# Side-chain replacements in a nanobody against immunity protein 8

The starting design was a nanobody (VHH) modelled with all three CDR loops against its target, immunity protein 8 of a polymorphic toxin system from the Rhizobium/Agrobacterium group. All structures and binding outcomes here were computed, and none was measured in an assay.

Target sequence: MLELRADIIVAISAGETFDIEMDGSETIANVSSDDADIWLQLAIGPKGADWTETFSVRVVTPNRVPFKSDETRIIRIHRYSHDTLLDYLRTAVAACERDTWEGCLEALRVKFLWEWDTPNARKRKR

Starting nanobody, numbered sequentially rather than by an antibody scheme: DVQLQESGGGLVQAGGSLRLSCAASGSVSSFAVMGWWRQAPGKEREFVARISKKGKTKLADSVKGRFTISIDSAENTLALQMNRLKPEDTAVYYCFASNEYFYWGQGTQVTVSS

Predicted complex (target, then binder):
């Protein structure tokens, strides 16, 4: 079973960028427990590896759930807090742990938008 | 429709330097993050460096102290300065940018001879 690690690369809320971290106390100042709509970019890879892959996910309170949507890559948090975000991310990433990176990646791609699933991705080996 | 174009790759002797550039079809200031990663033949893709809109940088441990990432607002480019290059730095280097989506360039080859 590969263990995974995750870092927050950046958060965007209401057009403003926040450099928050998984082990930091910095918060996203323009959200509240009842009103959050945050785009996150994450670096996720095997613990101990010197590499990661990049993913994104949108985190919303119920009032921000998109009218149209898809959105297999949305985390819905009933009441937002910095701690509930971090706990959810840790739990969601740990739930994607498998015996191989390929298995981890297939699970991660269900929960998060993988950088190589974007329209202008260069190439990817299967 | 964002397009990213890398330049500055090439062949260099070990110990040498190269400077990679990445031009975007829009303003580089429109992205929350820009960065570089690389892929050598037969290996998984590897994060190299990123820089946030607010100037926060992160470099891979394998390149810390040798590589510097920056945004040149006057040239509207992302740059990667690569010093003290080693044969293990040989790879295709890809520019990336993101806001709510990820965008990737076509890549530029860097080859470091021993």
């Amino acid at each position: 079973m590969l263990e995974l690690r995750a870092d927050i690369i950046v958060a965007i809320s209401a057009g403003e960028t926040f450099d928050i971290e998984m082990d930091g106390s910095e918060t996203i100042a323009n959200v509240s427990s009842d009103d959050a709509d945050i785009w996150l970019q994450l670096a996720i890879g095997p613990k101990g590896a010197d590499w990661t892959e990049t993913f994104s996910v949108r985190v919303v309170t119920p009032n921000r759930v998109p009218f149209k949507s898809d959105e297999t890559r949305i985390i819905r948090i009933h009441r937002y807090s910095h701690d509930t975000l971090l706990d959810y991310l840790r739990t969601a990433v740990a739930a994607c742990e498998r015996d191989t990176w390929e298995g981890c990646l297939e699970a991660l791609r269900v929960k998060f938008l993988w950088e190589w699933d974007t329209p202008n991705a260069r190439k990817r080996k299967r | 429709d964002v397009q990213l174009q890398e330049s500055g790759g090439g062949l260099v002797q070990a110990g040498g330097s190269l400077r990679l550039s990445c031009a975007a079809s829009g303003s580089v200031s429109s992205f929350a993050v820009m960065g570089w990663w690389r892929q050598a033949p037969g290996k998984e893709r590897e994060f190299v460096a990123r820089i946030s809109k607010k100037g926060k940088t992160k470099l891979a441990d394998s390149v810390k102290g040798r590589f510097t990432i920056s945004i040149d607002s006057a040239e509207n480019t992302l740059a990667l300065q690569m010093n003290r290059l080693k044969p293990e730095d040989t790879a295709v280097y890809y520019c990336f940018a993101s806001n709510e989506y990820f965008y990737w360039g076509q890549g530029t080859q860097v080859t470091v001879s021993s």

CDR1 rested on the target's Ile9, Val10 and Ile12, while CDR2 reached its Ile9, Thr17, Asp19 and Glu21. CDR3 lay across target strands bearing Trp39, Gln41, Thr54 and Ser56 and extended to the helical region around Glu115 and Asn120, which the framework also touched. Each design was made from, and compared with, the best so far, called the reference.

## A32V/V33G

With A32V/V33G, predicted binding held about steady. In CDR1, Val32 added the target's Val10 and Thr17 to the existing Ile12 contact, but Gly33, lacking a side chain, gave up Ile9 and Val10. The pose shifted and CDR2 lost some contacts. Gains and losses may have cancelled, and the starting design remained the reference.

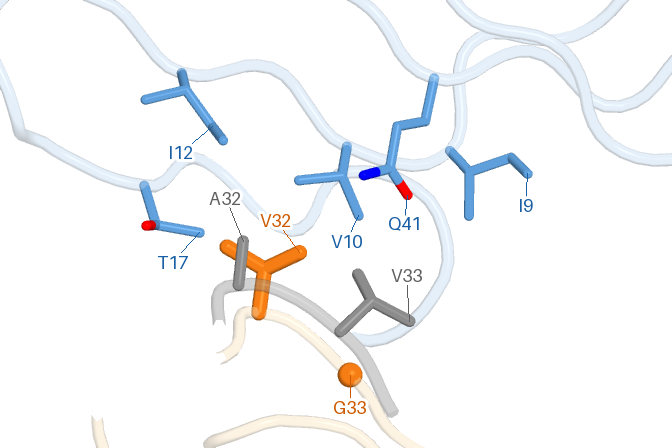
A32V/V33G near the target's Ile9, Val10, Ile12 and Thr17, with old side chains gray, new ones orange and target residues blue. Each close-up shows one of several predicted models, with close polar atoms joined by dashes; the text counts only contacts that most of the models share.

## V33I

The V33I variant showed essentially unchanged predicted binding. Isoleucine kept valine's hydrophobic contacts with the target's Ile9 and Val10, and also reached Gln41. The extra carbon evidently fitted but added little, and it was not retained.

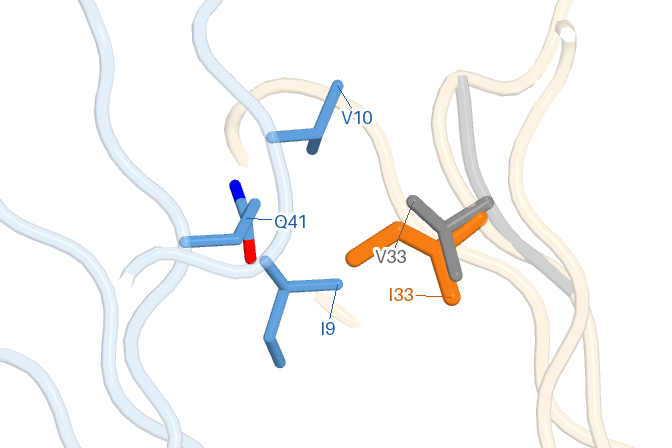
V33I beside the target's Ile9, Val10 and Gln41.

## K53N

When K53N was introduced, the modelled complex was about as tight as before. Lys53 in CDR2 had only grazed the target's Thr17, so it probably had little to lose. The variant could not be placed with confidence, leaving that reading uncertain, and lysine stayed.

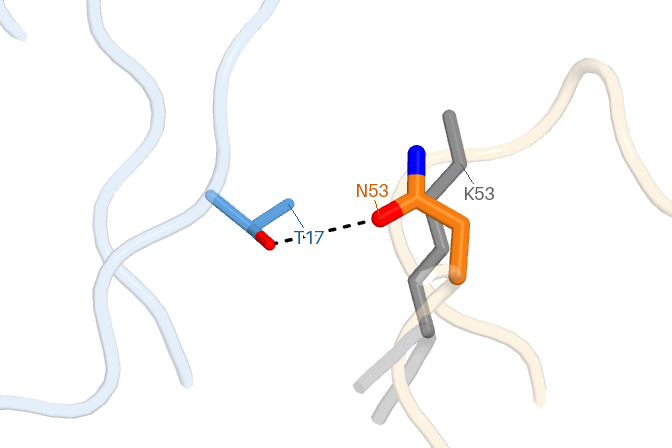
K53N near the target's Thr17.

## S52Q/F102S

In the S52Q/F102S variant, the predicted interaction was weakened. Ser52 in CDR2 had hydrogen-bonded to the target's Asp19, and Phe102 in CDR3 had lain against its Gln41, Thr54, Ser56, Glu115 and Thr118. No reliable pose emerged. Removing so well-enclosed a ring was a plausible cause, although the longer glutamine could also have contributed. Both replacements were discarded.

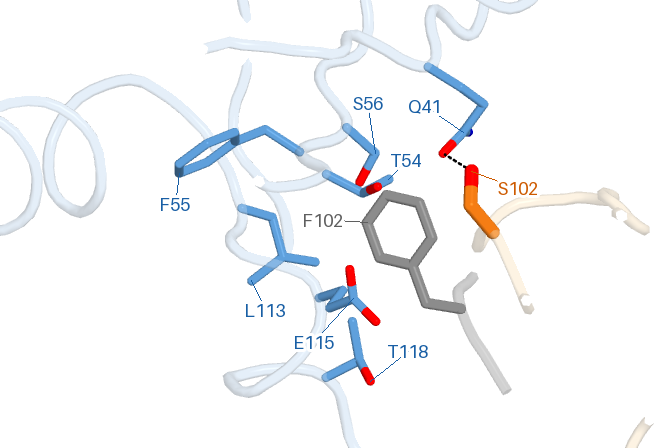
F102S among the target's Gln41, Thr54, Ser56, Glu115 and Thr118.

## K56R/N99T

The binder was altered by K56R/N99T, and its predicted grip tightened. In CDR2, Arg56 kept lysine's packing on the target's Asp19 and salt bridge to Glu21, and added hydrogen bonds to the backbone of Ile8, Ile9 and Ile20. Arginine's guanidinium group suits such sites because it donates hydrogen bonds in several directions.

In CDR3, Asn99 had merely brushed the target's Ile12 and Trp39, whereas Thr99 made a backbone hydrogen bond to Gln41. Either replacement might have helped, and the pair became the reference.

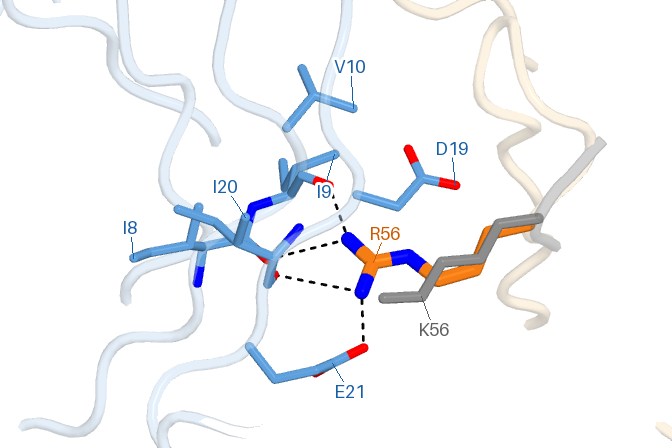
K56R beside the target's Ile8, Ile9, Asp19, Ile20 and Glu21.

## Y103K

Once Y103K was introduced, the computed interaction weakened sharply. Tyr103 in CDR3 had rested on the target's Asn120, and the lysine variant had no dependable pose. A flexible, charged chain may have been a poor substitute for a flat ring, so tyrosine was kept.

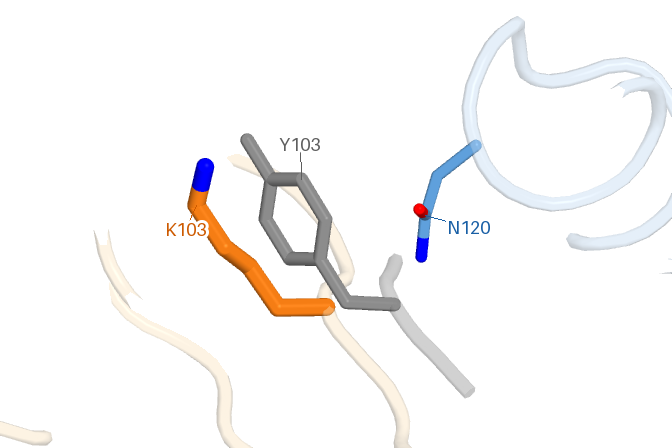
Y103K next to the target's Asn120.

## E100Y

With E100Y, predicted binding rose. Glu100 in CDR3 had touched the target's Trp39, while tyrosine packed against both Trp39 and Ile12. An uncharged ring spanning these hydrophobic side chains probably suited them better than a carboxylate. This design became the reference.

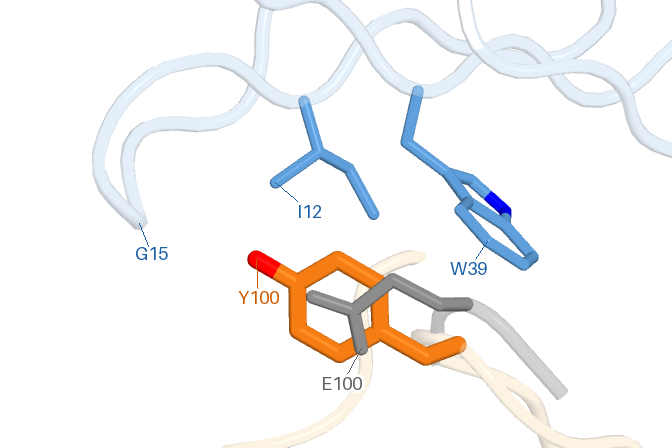
E100Y with the target's Ile12, Gly15 and Trp39.

## S52T/K54R

The S52T/K54R variant showed improved predicted binding. In CDR2, Thr52 only skimmed the target's Ile9 and Asp19, without serine's hydrogen bond to Asp19. Arg54 kept lysine's packing on Asp19 but exchanged a hydrogen bond to the Thr17 backbone for a salt bridge with Glu26. The charge pairing may have helped, although neither replacement was tested alone. Both entered the reference.

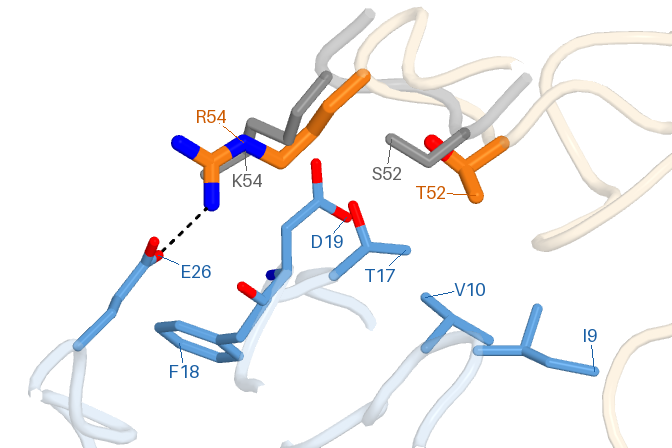
S52T/K54R near the target's Ile9, Thr17, Asp19 and Glu26.

## R50K/R54Q

When R50K/R54Q was introduced, the complex was predicted to be much weaker. The binder's Arg50 had packed on the target's Ile9, and Arg54 had engaged Asp19 and Glu26. Neutral glutamine cannot form a salt bridge, and lysine lacks arginine's flat tip. Without a trustworthy pose or separate variants, the loss could not be assigned, and both arginines stayed.

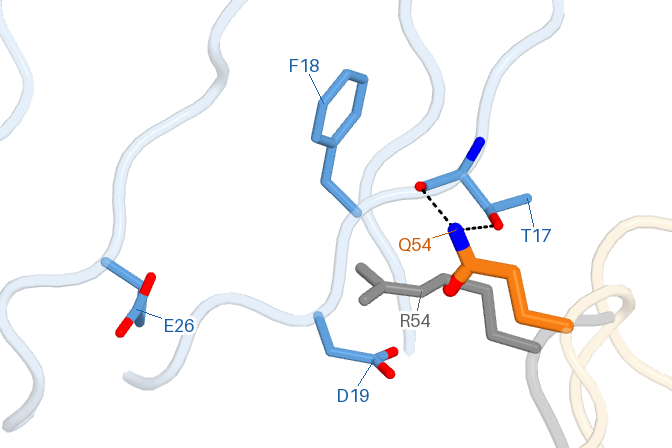
R54Q near the target's Asp19 and Glu26.

## A32P/F102Y

In the A32P/F102Y variant, the modelled interaction was greatly weakened. The binder's Pro32 kept the target's Ile12 but lost Val10, which alanine now touched in the reference. Tyr102 held Thr54 and Glu115 but lost Gln41, Ser56 and Thr118, and the binder's Arg54 lost its salt bridge. The added hydroxyl may have displaced the ring, or proline may have strained CDR1. Neither was retained.

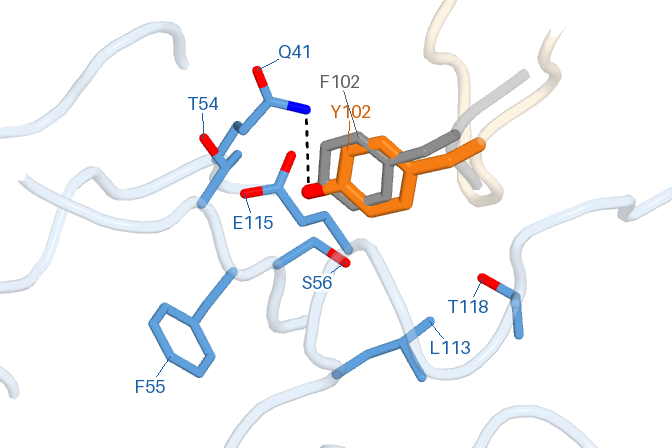
F102Y among the target's Gln41, Thr54, Ser56, Glu115 and Thr118.

## Y101N

The binder was altered by Y101N, which tightened its predicted grip. Tyr101 in CDR3 had packed on the target's Leu113, Thr118 and Pro119, whereas asparagine only grazed Asn120. Elsewhere, the binder's Thr52 settled against the target's Asp19, and its Trp104 against Asn120. The smaller residue perhaps let the rest of the interface seat better. This design became the reference.

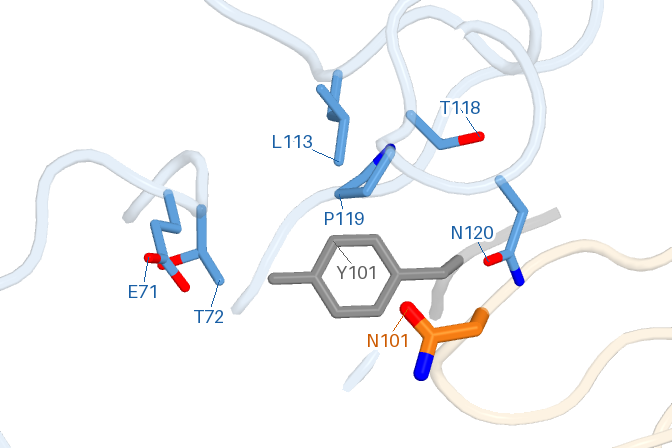
Y101N near the target's Leu113, Thr118, Pro119 and Asn120.

## R50P

Once R50P was introduced, the predicted interaction weakened. Proline scarcely reached the target's Ile9, against which arginine had packed, and may also have strained the start of CDR2. The framework's Arg45 gained a salt bridge with the target's Glu115, while Glu44 touched the target's Trp51 but lay near the like-charged Glu53. The reference stood.

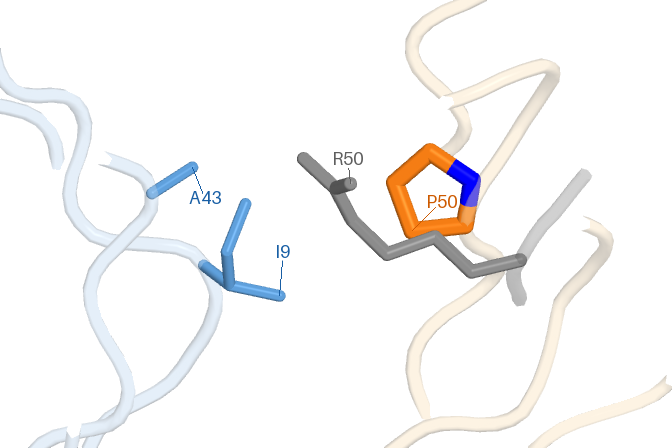
R50P beside the target's Ile9 and Ala43.

## F102I

With F102I, predicted binding dropped steeply. Isoleucine kept the target's Glu115 and a backbone hydrogen bond to Asn120, but lost Gln41, Thr54, Ser56 and Thr118. The binder's Trp104 also left Asn120, although Arg45 paired with Glu115. Hydrophobicity alone seemed insufficient here, since the branched chain covered less than the ring. Phenylalanine stayed.

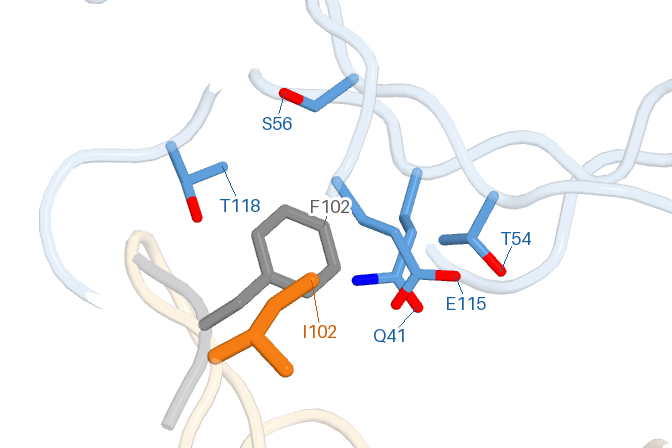
F102I among the target's Gln41, Thr54, Ser56, Glu115 and Thr118.

## R50S/F102I

The R50S/F102I variant showed roughly unchanged predicted binding. The binder's Ser50 hardly reached the target's Ile9, and Ile102 now lay on Trp39 and Gln41. The framework's Trp37 met the target's Thr54 and Glu115, previously covered by Phe102, while Trp104 lost Glu115 and Trp116. Since F102I alone had fared far worse, R50S apparently compensated, perhaps by permitting this rearrangement. The reference was kept.

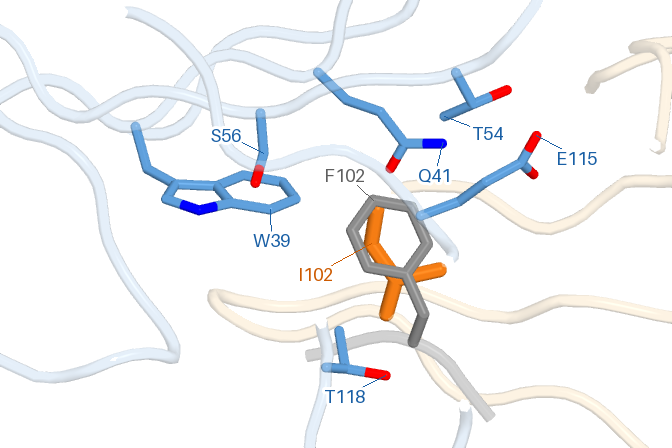
F102I, from the R50S/F102I design, near the target's Trp39, Gln41, Thr54 and Glu115.

## Y100F

When Y100F was introduced, the modelled complex was much weaker. The binder's Phe100 stayed on the target's Trp39 and gained a backbone hydrogen bond to Ser56, but lost Ile12. Tyrosine's hydroxyl may have helped position the ring, though the contacts did not explain so large a loss. Tyrosine was retained.

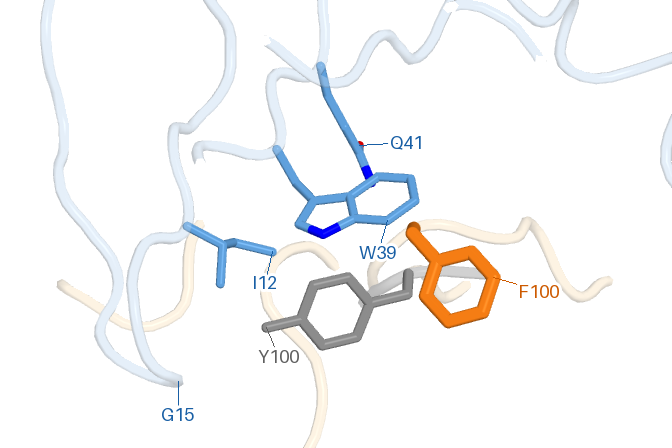
Y100F with the target's Ile12, Gly15, Trp39 and Gln41.

## S98G/F102I

In the S98G/F102I variant, the predicted interaction was severely weakened, and the pose was uncertain. Glycine removed the CDR3 hydroxyl of Ser98, a residue that had hydrogen-bonded to the target's Gln41, and isoleucine again replaced the broadly packed Phe102. Because F102I had been very costly alone, the effect of S98G remained unknown. Both were dropped.

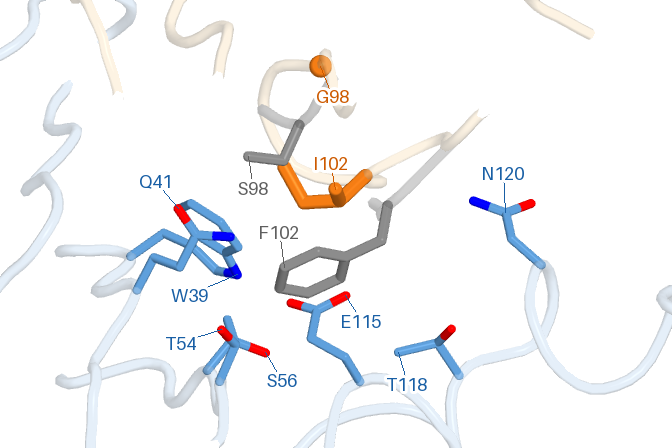
S98G/F102I near the target's Trp39, Gln41, Thr54 and Glu115.

## S30D/F102I

The binder was altered by S30D/F102I, and its computed grip loosened greatly. Neither serine nor aspartate at CDR1 position 30 touched the target steadily. Ile102 retained only the target's Glu115, and the binder's Trp104 lost Glu115, Asn120 and Ala121. The result resembled F102I alone, suggesting that S30D offered no rescue, and the reference stood.

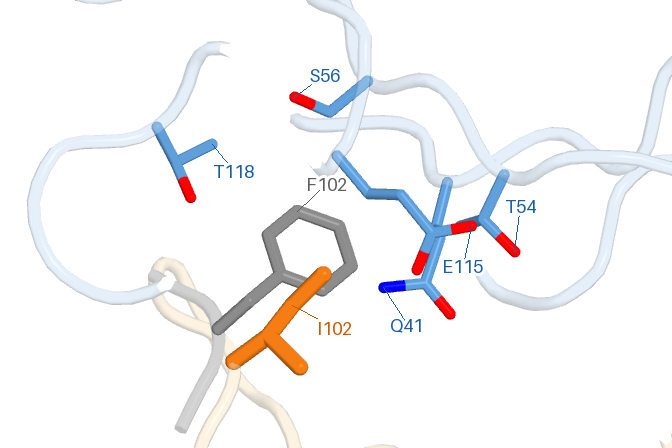
F102I, from the S30D/F102I design, among the target's Gln41, Thr54, Ser56, Glu115 and Thr118.

## Y100N

Once Y100N was introduced, the predicted interaction weakened. Like glutamate and phenylalanine at this binder position, asparagine touched the target's Trp39 but missed Ile12, supporting the value of spanning both. The contacts left unexplained why it cost less than phenylalanine. Tyrosine stayed.

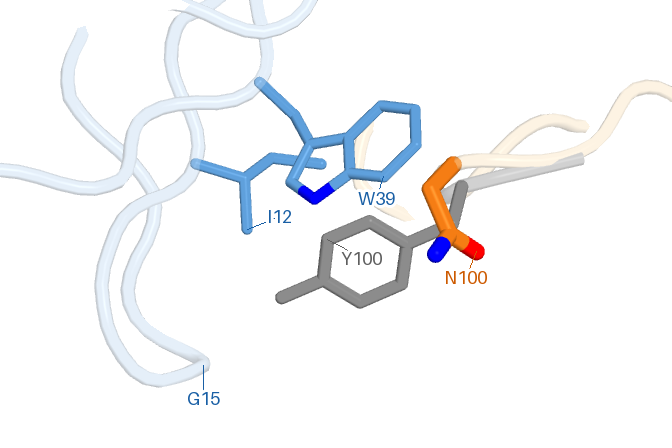
Y100N with the target's Ile12, Gly15 and Trp39.

## S30D/N101Y

With S30D/N101Y, predicted binding fell. The binder's Asp30 again made no steady contact. Restoring Tyr101 replaced a glancing contact with the target's Asn120 by packing on Pro119, and the binder's Trp104 lost Asn120. This mirrored the earlier Y101N result and pointed to tyrosine, though S30D could not be excluded. Neither was kept.

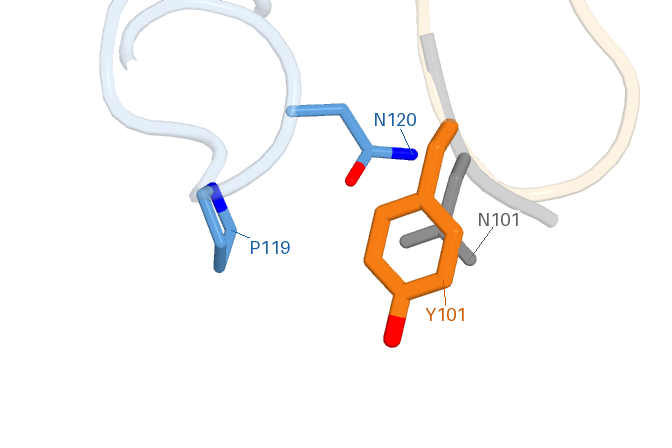
N101Y beside the target's Pro119 and Asn120.

## The resulting design

The best design carried S52T/K54R/K56R/N99T/E100Y/Y101N. Its predicted binding was far better than that of the starting design, and its interface was modelled with confidence.

Final sequence: DVQLQESGGGLVQAGGSLRLSCAASGSVSSFAVMGWWRQAPGKEREFVARITKRGRTKLADSVKGRFTISIDSAENTLALQMNRLKPEDTAVYYCFASTYNFYWGQGTQVTVSS

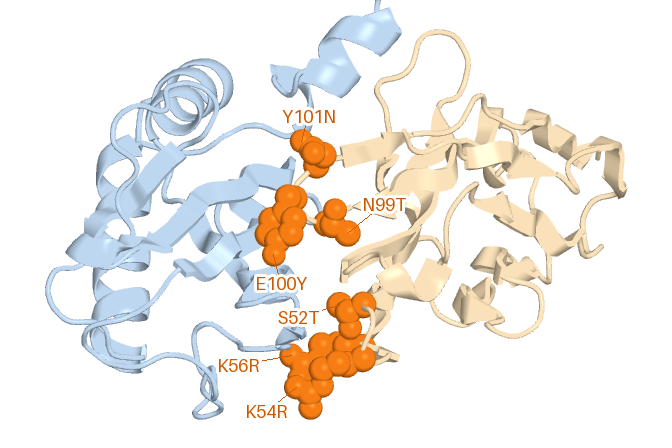
The final complex, with the target pale blue, the binder pale orange and side chains that differ from the start as orange spheres.

## What the predictions favored

The predictions favored an aromatic CDR3. The binder's Phe102 covered the target's Gln41, Thr54, Ser56, Glu115 and Thr118, Tyr100 spanned Ile12 and Trp39, and Tyr103 rested on Asn120. Between the rings, the smaller Asn101 was preferred to tyrosine. The binder's Ser98 and Thr99 hydrogen-bonded to the target's Gln41, and its framework Trp104, never varied, lay against Glu115, Trp116, Asn120, Ala121 and Arg124.

Opposite the target's acidic Asp19 and Glu21, the favored CDR2 carried Thr52, Arg54 and Arg56, each introduced as part of a pair. In the final model all three touched Asp19 and Arg56 paired with Glu21, but the Glu26 salt bridge was no longer evident. The target's Ile9, Val10 and Ile12 were covered by the binder's small hydrophobic Ala32 and Val33, with Arg50 also on Ile9. Added bulk in CDR1 brought no predicted gain.

The predictions argued against proline at binder position 50, phenylalanine, asparagine or glutamate at 100, and lysine at 103. They also disfavored replacing Phe102, a change tolerated only as isoleucine alongside R50S, and even then without improvement.